# Reading a Binding Site: A Nanobody Against a MoaD/ThiS Family Protein

How does a binder hold a surface that is greasy in one place and negatively charged right beside it? This site poses that problem. Leucines, valines and a proline offer nonpolar surface, glutamates on neighbouring helices want polar or positive partners, and an exposed stretch of strand offers backbone hydrogen bonds. A good binder has to serve all three.

The target is a MoaD/ThiS family protein from Chloroflexota, a family of small sulfur carriers with a ubiquitin-like fold. The binder is a nanobody, which reaches its target mainly through three loops, CDR1, CDR2 and CDR3. Every structure and every outcome here comes from computation, not from an experiment, and may be mistaken.

Target sequence: MAIIVILPNALRPHAAYNERVFLEAATAEEAVTKLLARYPALETRLPSNLDSPPHGVALYRNGKDLRTLQGLATPLQNDDRLSIIVPEGDL

Starting nanobody sequence: QVQLVESGGGLVQAGGSLRLSCTASGRTSSTFLMAWFRQAPGKEREFLATVSLTLGITYYMDSVKGRFTISRDKGKNTVYLQMDSLKPEDTAVYYCTAYEFGYYLTRYWGQGTQVTVSS

A model of the two together, with the target as the first chain:
């Protein structure tokens, strides 16, 4: 499935300044896995439990929080948009 | 929460090999990616390799490709880093990490294991 990952402003410098990353993925898990493999610089910039305060990022498919779907097992279809969202006040 | 414990570090002569292991414990049902980083004295942490626990997909940075092999133990939250043809430049603290998707997508870090390669 050809899908689009939408990056927040803070992460774009570590993905060659792209707002949108086009990937082949069947699930949200595969999409995140392939995103990190394509842009290794993201590996050092994604929020972690070592941040102060510790935090992470939210994931949305077509505007809907993955936690209300199937989480990382959420299936993807062609032209789906997977958004990485930095929660306000966490970065 | 996810806890990560690395083991297998030590002293080895140049050209030698070591195998690192890392086990994730705690809230691991949504742990899906594990990776190895290293940090040499005076340098920033360097990403080395990653493996998907469910998909088996691996990725390596060019600096270690062909010398290091990341692998997983199927059905467990354990990964390995086989390090061959070691050089003094590989001397560093090696960190295991894992991505977990609970409330947020978050990376967890282990405490590290020292690898020292003597010439």

Residues are numbered sequentially along each chain, not by an antibody scheme. At each step, mutations are made in the best design so far, called the parent. The starting nanobody is the first parent.

## CDR3 along the target's strand

Q: Binder Leu105 sits in CDR3, touching target Val57 and Leu59 while its backbone hydrogen-bonds with the backbone of Val57. What does p.Leu105Ile do, keeping the side chain nonpolar but changing its shape?

A: It is predicted to impair binding, so the parent stays. Ile105 keeps all of those contacts and adds target Val32. Nearby, though, binder Thr106 loses its contacts with target Ser48 and Asn49, while Arg107 gains a hydrogen bond to the backbone of Leu46. The loss at Thr106 may outweigh the gains, but the contacts do not settle it.

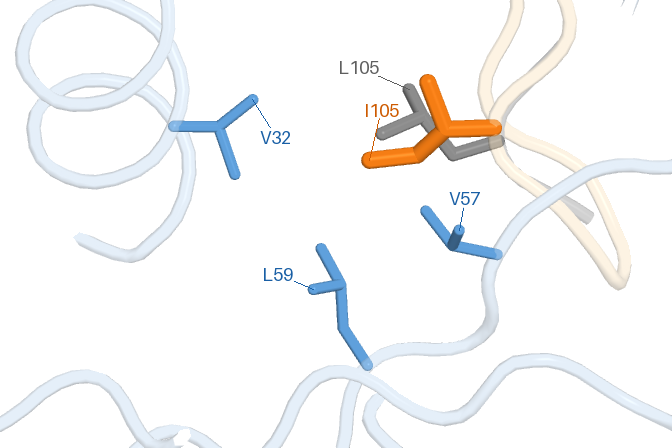
Close-up of p.Leu105Ile, with the old side chain in gray, the new one in orange and target residues Val32, Val57 and Leu59 in blue. In every panel, a dashed line is a polar contact in that particular model; the description keeps to bonds found in a majority of the models.

## CDR2 and CDR3 near the glutamates

Q: Binder Thr54, in CDR2, hydrogen-bonds to target Glu29. Binder Tyr99, in CDR3, lies against target Leu36 and Leu46. What happens when p.Thr54Ile and p.Tyr99Trp are made together?

A: The pair is predicted to impair binding, and neither mutation is kept. Ile54 still touches Glu29 but has no side-chain group to hydrogen-bond with it, a plausible cost beside a charged residue. Binder Ser52 picks up a bond to Glu29 instead. Trp99 keeps both leucines and gains a hydrogen bond to target Glu43, while Thr106 loses Asn49. The step cannot say which mutation does the harm.

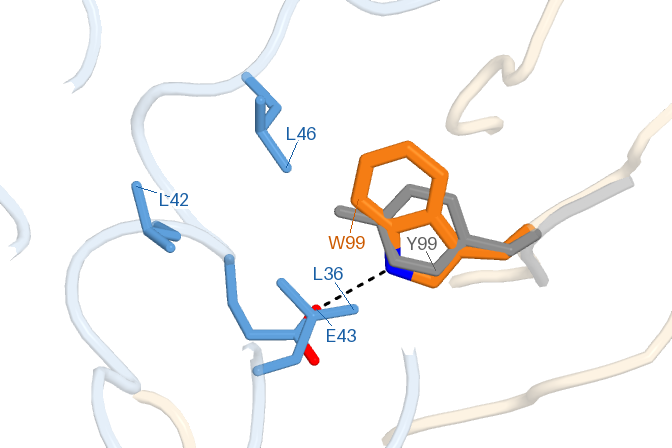
Close-up of p.Tyr99Trp with target residues Leu36, Leu42, Glu43 and Leu46.

Q: Now four mutations arrive at once: p.Leu33Met in CDR1, p.Ser52Thr and p.Tyr59Ile in CDR2, and p.Arg107Ile in CDR3. In the parent, Arg107 forms a salt bridge with target Glu43 and Tyr59 covers target Ala37 and Pro40. Can nonpolar side chains take over?

A: As a set they are predicted to impair binding, and the parent is unchanged. Met33 still meets target Thr33, and Thr52 now reaches it too. Ile59 trades Pro40 for Thr33. Ile107 touches Glu43 and Leu46 and keeps its backbone bond with Asn49, but it has no charge, so the salt bridge is gone. That loss is a likely contributor, though four simultaneous changes prevent a firm verdict.

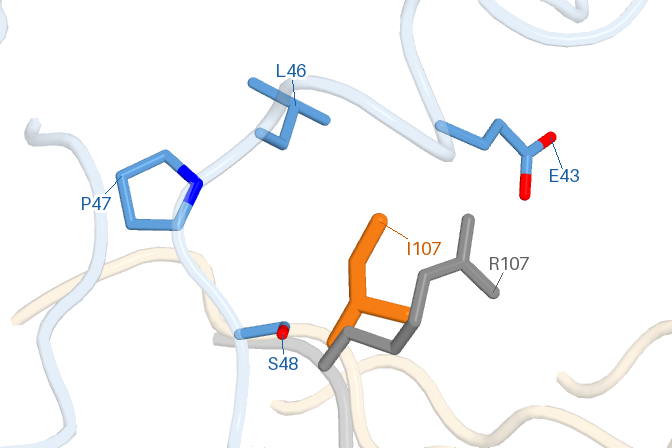
Close-up of p.Arg107Ile with target residues Glu43, Leu46, Pro47 and Ser48.

## The aromatic side chains of CDR3

Q: Binder Phe101 lies among target Leu59, Leu66, Arg67, Gly71 and Leu72, and binder Tyr104 meets Gly56, Val57, Ala58 and Pro87. What if a hydroxyl is added at one and removed at the other, through p.Phe101Tyr and p.Tyr104Phe?

A: Together they are predicted to improve binding, and both carry forward into a new parent. Each new side chain touches the same target residues as the old one, so the direct contacts do not explain the gain. The differences lie elsewhere: binder Thr50 and Tyr59 now hydrogen-bond to target Glu43, Tyr59 also reaches Leu36, and Tyr103 lets go of Arg67. The two mutations cannot be credited separately.

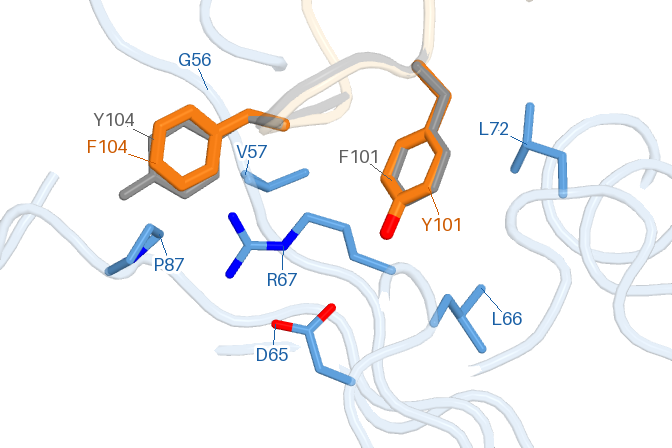
Close-up of p.Phe101Tyr and p.Tyr104Phe with target residues Gly56, Val57, Asp65, Leu66, Arg67, Leu72 and Pro87.

## The helix face and the loop beside it

Q: In this parent, binder Tyr59 touches target Leu36, Ala37, Pro40 and Glu43, and hydrogen-bonds to Glu43. Would a positive charge do better there, as in p.Tyr59Arg?

A: Predicted binding stays about the same, so Tyr59 remains. Arg59 bonds to the backbone of Ala37 and rests on Ala37 and Pro40, but loses Leu36 and Glu43. Elsewhere Tyr103 regains Arg67, while Thr50 loses its bond to Glu43 and Thr106 its bond to the backbone of His55. These gains and losses may roughly cancel.

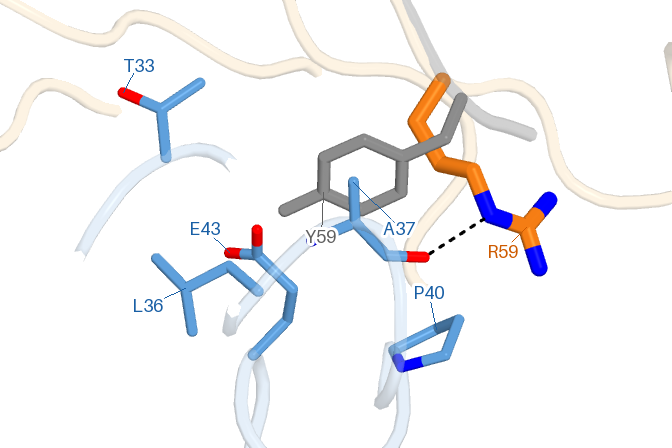
Close-up of p.Tyr59Arg with target residues Thr33, Leu36, Ala37, Pro40 and Glu43.

Q: Binder Thr106, in CDR3, uses its side chain to hydrogen-bond to the backbone of target His55. Serine also has a hydroxyl but lacks threonine's methyl group. Is p.Thr106Ser an even exchange?

A: No: it is predicted to impair binding, and Thr106 stays. Ser106 loses the bond to His55 and has only a glancing contact with target Pro47. The smaller side chain may simply leave too little contact here.

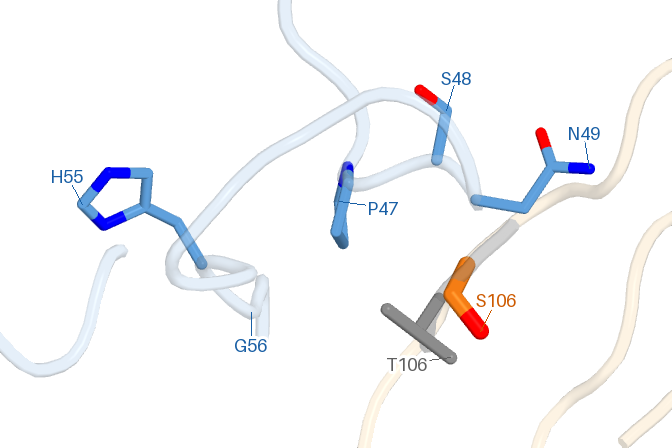
Close-up of p.Thr106Ser with target residues Pro47, Ser48, Asn49, His55 and Gly56.

Q: Binder Tyr99 now touches target Leu36 and Leu46 and hydrogen-bonds to Glu43. What becomes of binding when p.Tyr99Leu replaces the ring with a smaller, wholly nonpolar side chain?

A: It is predicted to improve binding by a large margin, and Leu99 enters the new parent. Yet the contacts shrink: Leu99 keeps only Leu46, and Thr106 loses its bond to the backbone of His55. Binder Phe37 gains target Thr44. A compact nonpolar side chain suits Leu46, but that alone does not account for so large a gain.

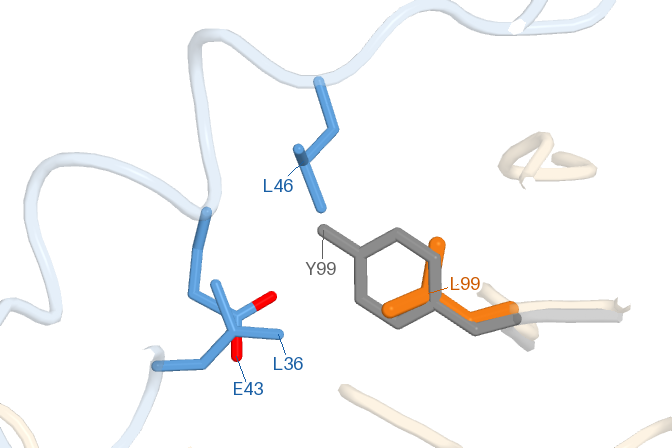
Close-up of p.Tyr99Leu with target residues Leu36, Glu43 and Leu46.

## The CDR2 contact with Glu29

Q: Binder Thr54 touches target Glu29 and hydrogen-bonds to it, while binder Glu100, in CDR3, has no steady target contact. What do p.Thr54Ser and p.Glu100Val do together?

A: Predicted binding is about the same, and the parent is kept. Ser54 retains the hydrogen bond to Glu29 while giving up the rest of the contact, and Val100 is as free of steady contacts as Glu100 was. Keeping the polar bond may be why so little changes.

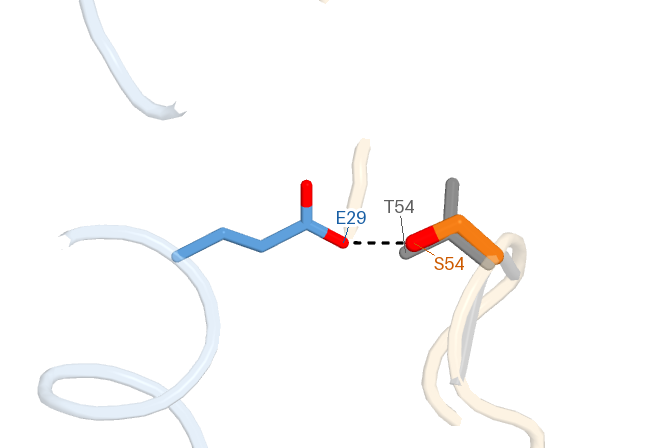
Close-up of p.Thr54Ser, made alongside p.Glu100Val, with target residue Glu29.

Q: Does p.Thr54Ser behave differently on its own?

A: It too leaves predicted binding about the same, and Thr54 stays in the parent. Again Ser54 holds its hydrogen bond to target Glu29. Serine's hydroxyl seems an adequate substitute for threonine's, and the missing methyl group seems to matter little at this position.

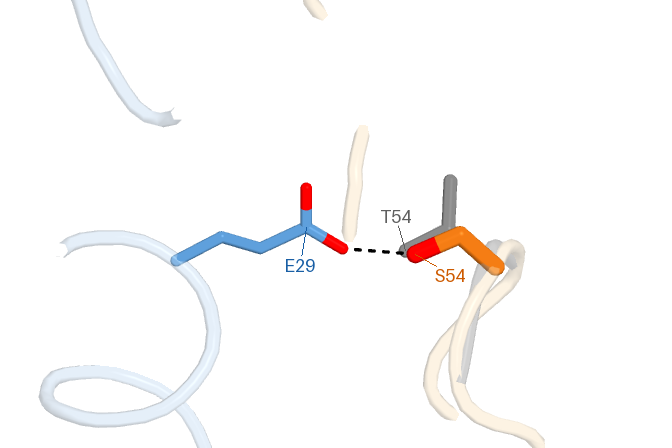
Close-up of p.Thr54Ser as a single mutation, with target residue Glu29.

## The leucine-rich patch and its rim

Q: Binder Tyr101 touches target Leu59, Leu66, Arg67, Gly71 and Leu72. Does its hydroxyl matter? The mutation p.Tyr101Phe removes it.

A: Little changes: predicted binding is about the same, and the parent keeps Tyr101. Phe101 loses Arg67 but holds the other four residues. The aromatic ring, which both side chains share, probably does most of the work.

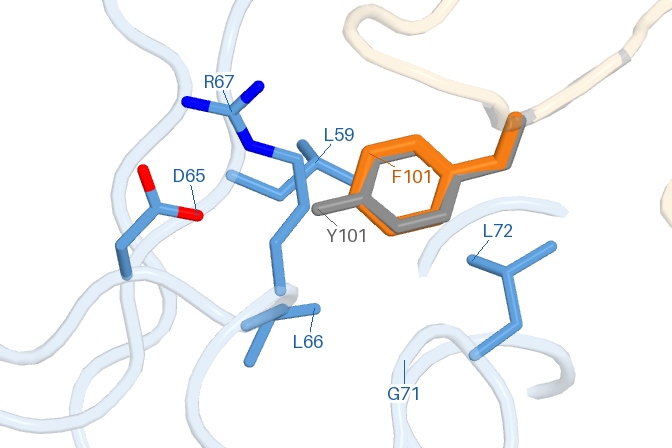
Close-up of p.Tyr101Phe with target residues Leu59, Asp65, Leu66, Arg67, Gly71 and Leu72.

Q: Binder Ser30, in CDR1, has no steady contact with the target. What follows from p.Ser30Gly, which removes its side chain?

A: Predicted binding is about the same, so Ser30 stays. Gly30 only grazes target Leu72. With no contact to lose, a small effect is unsurprising.

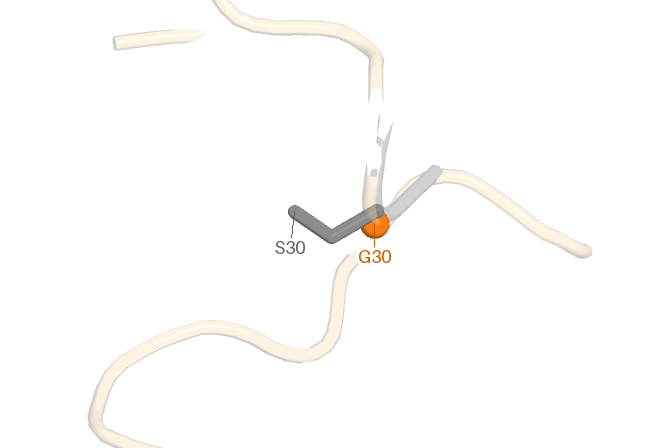
Close-up of p.Ser30Gly, where no target residue is close enough to be drawn.

Q: If a ring suits position 101, would a bigger one suit it better? The mutation p.Tyr101Trp tests this.

A: It is predicted to impair binding, and Tyr101 remains. Trp101 touches the same five target residues as Tyr101, so the contacts do not explain the loss. Tryptophan's extra bulk may be harder to accommodate.

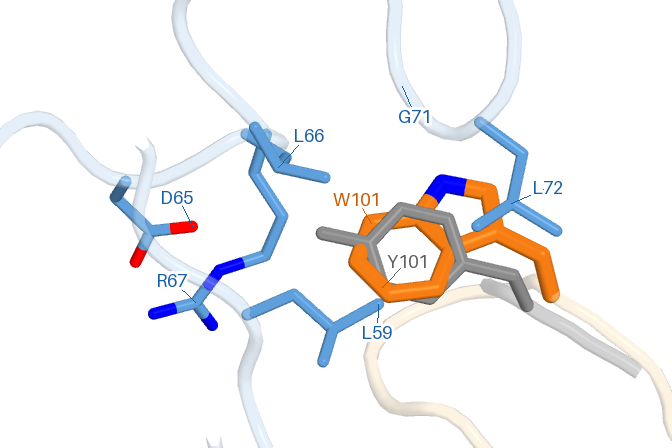
Close-up of p.Tyr101Trp with target residues Leu59, Asp65, Leu66, Arg67, Gly71 and Leu72.

## Back to the strand, with its neighbours

Q: Binder Phe104 lies against target Gly56, Val57, Ala58 and Pro87. How much is lost when p.Phe104Gly removes the whole side chain?

A: Surprisingly little: predicted binding is about the same, and the parent keeps Phe104. Gly104 only brushes Gly56 and Val57, though neighbouring Leu105 gains target Leu59. The ring's contacts seem to add little, or that gain may make up for them.

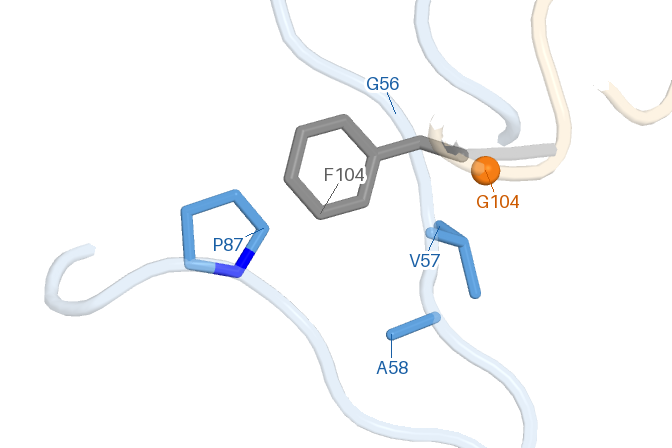
Close-up of p.Phe104Gly with target residues Gly56, Val57, Ala58 and Pro87.

Q: What if p.Thr54Ser, p.Glu100Val, p.Phe104Gly and p.Leu105Ile are combined?

A: The combination is predicted to improve binding, and all four carry forward. Ser54 keeps its bond to target Glu29, Val100 has no steady contact, and Gly104 makes only slight ones. Ile105 touches Val32 and Leu59 and keeps its backbone bond with Val57. Thr106 regains its bond to the backbone of His55, while some contacts of Leu33, Tyr101 and Arg107 are lost. Since p.Leu105Ile alone was unfavourable in the starting design, its effect may depend on its surroundings; no single mutation earns the credit.

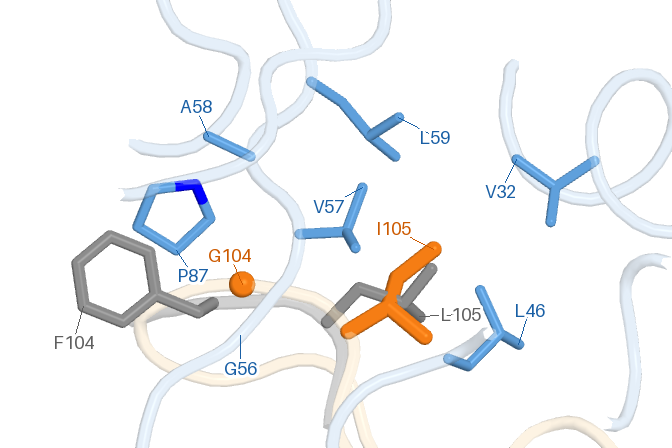
Close-up of p.Leu105Ile and p.Phe104Gly with target residues Val32, Leu46, Gly56, Val57, Ala58, Leu59 and Pro87.

Q: Next come p.Ser52Glu, p.Gly104Met, p.Ile105Tyr and p.Arg107Lys. Lysine keeps the positive charge of Arg107, which pairs with target Glu43, but Glu52 brings a negative charge close to target Glu29. How does the set fare?

A: It is predicted to impair binding severely, and the parent stands. The model finds no dependable placement for this variant, so its new contacts cannot be read. Repulsion between Glu52 and Glu29 is one plausible cause, but the four mutations are not separated.

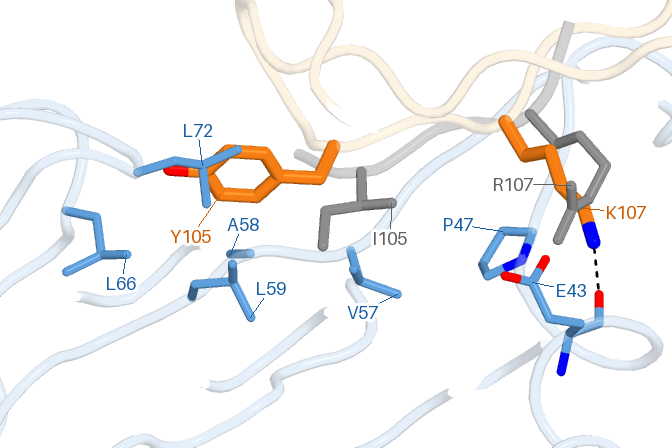
Close-up of p.Ile105Tyr and p.Arg107Lys with target residues Glu43, Pro47, Val57, Ala58, Leu59, Leu66 and Leu72.

Q: Binder Leu33, in CDR1, sits lightly against target Thr33 and Leu36, and Gly104 brushes the strand. Can p.Leu33Asp and p.Gly104Ser be accepted together?

A: They are predicted to impair binding severely, and neither is kept. Once more no trustworthy placement emerges, so there are no new contacts to compare. A charged aspartate is a poor match for nonpolar Leu36, which may contribute, but p.Gly104Ser was not tested apart from it.

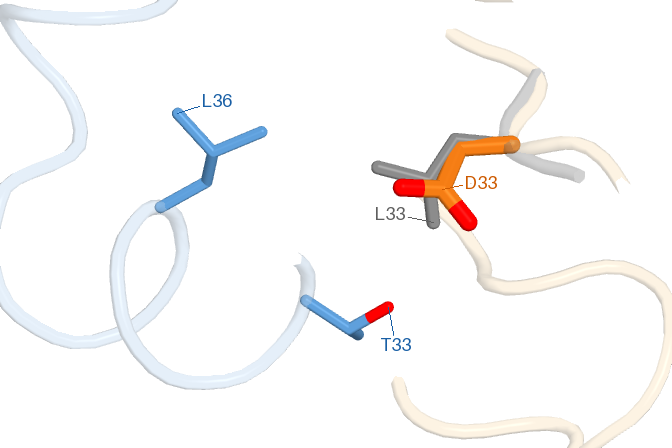
Close-up of p.Leu33Asp, with the variant laid onto the earlier design's pose and target residues Thr33 and Leu36 drawn.

## The resulting design

The best design overall is the parent that gained Ser54, Val100, Gly104 and Ile105, on top of Tyr101 and Leu99 from earlier steps. Its predicted binding is far better than that of the starting nanobody.

Final nanobody sequence: QVQLVESGGGLVQAGGSLRLSCTASGRTSSTFLMAWFRQAPGKEREFLATVSLSLGITYYMDSVKGRFTISRDKGKNTVYLQMDSLKPEDTAVYYCTALVYGYGITRYWGQGTQVTVSS

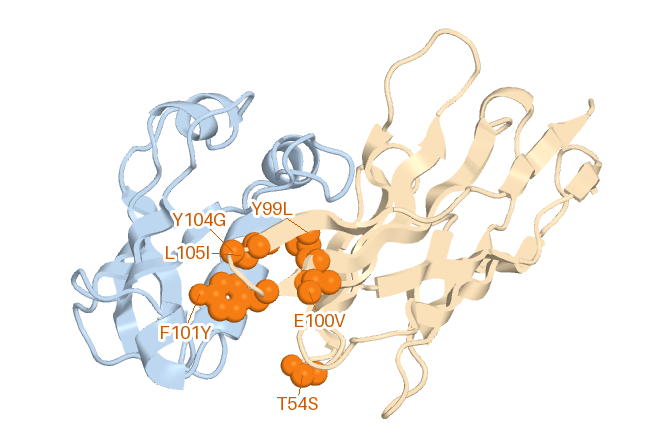
The whole final complex, with the target in pale blue, the binder in pale orange and the side chains that differ from the start as orange spheres.

## What this target wants from a binder

The predictions favor matching each part of the surface in kind. Against target Leu46, position 99 favors compact, nonpolar leucine over tyrosine, the clearest single gain. Among Leu59, Gly71 and Leu72, position 101 wants a tyrosine- or phenylalanine-sized ring; tryptophan is best avoided.

Near the glutamates, polar chemistry matters. Position 54 does well with a small hydroxyl side chain facing Glu29, and serine or threonine serves about equally. Arg107 pairs with Glu43 and is worth keeping, although its replacements were tried only in groups. Position 59 tolerates tyrosine or arginine.

Along the strand, position 105 suits a nonpolar side chain while its backbone bonds with Val57, but the choice between leucine and isoleucine appears to depend on context. Thr106 is preferred over serine, and position 104 can be as small as glycine. Finally, it seems prudent to avoid new negative charge at positions 52 and 33, a caution that rests on combined mutations and so remains tentative.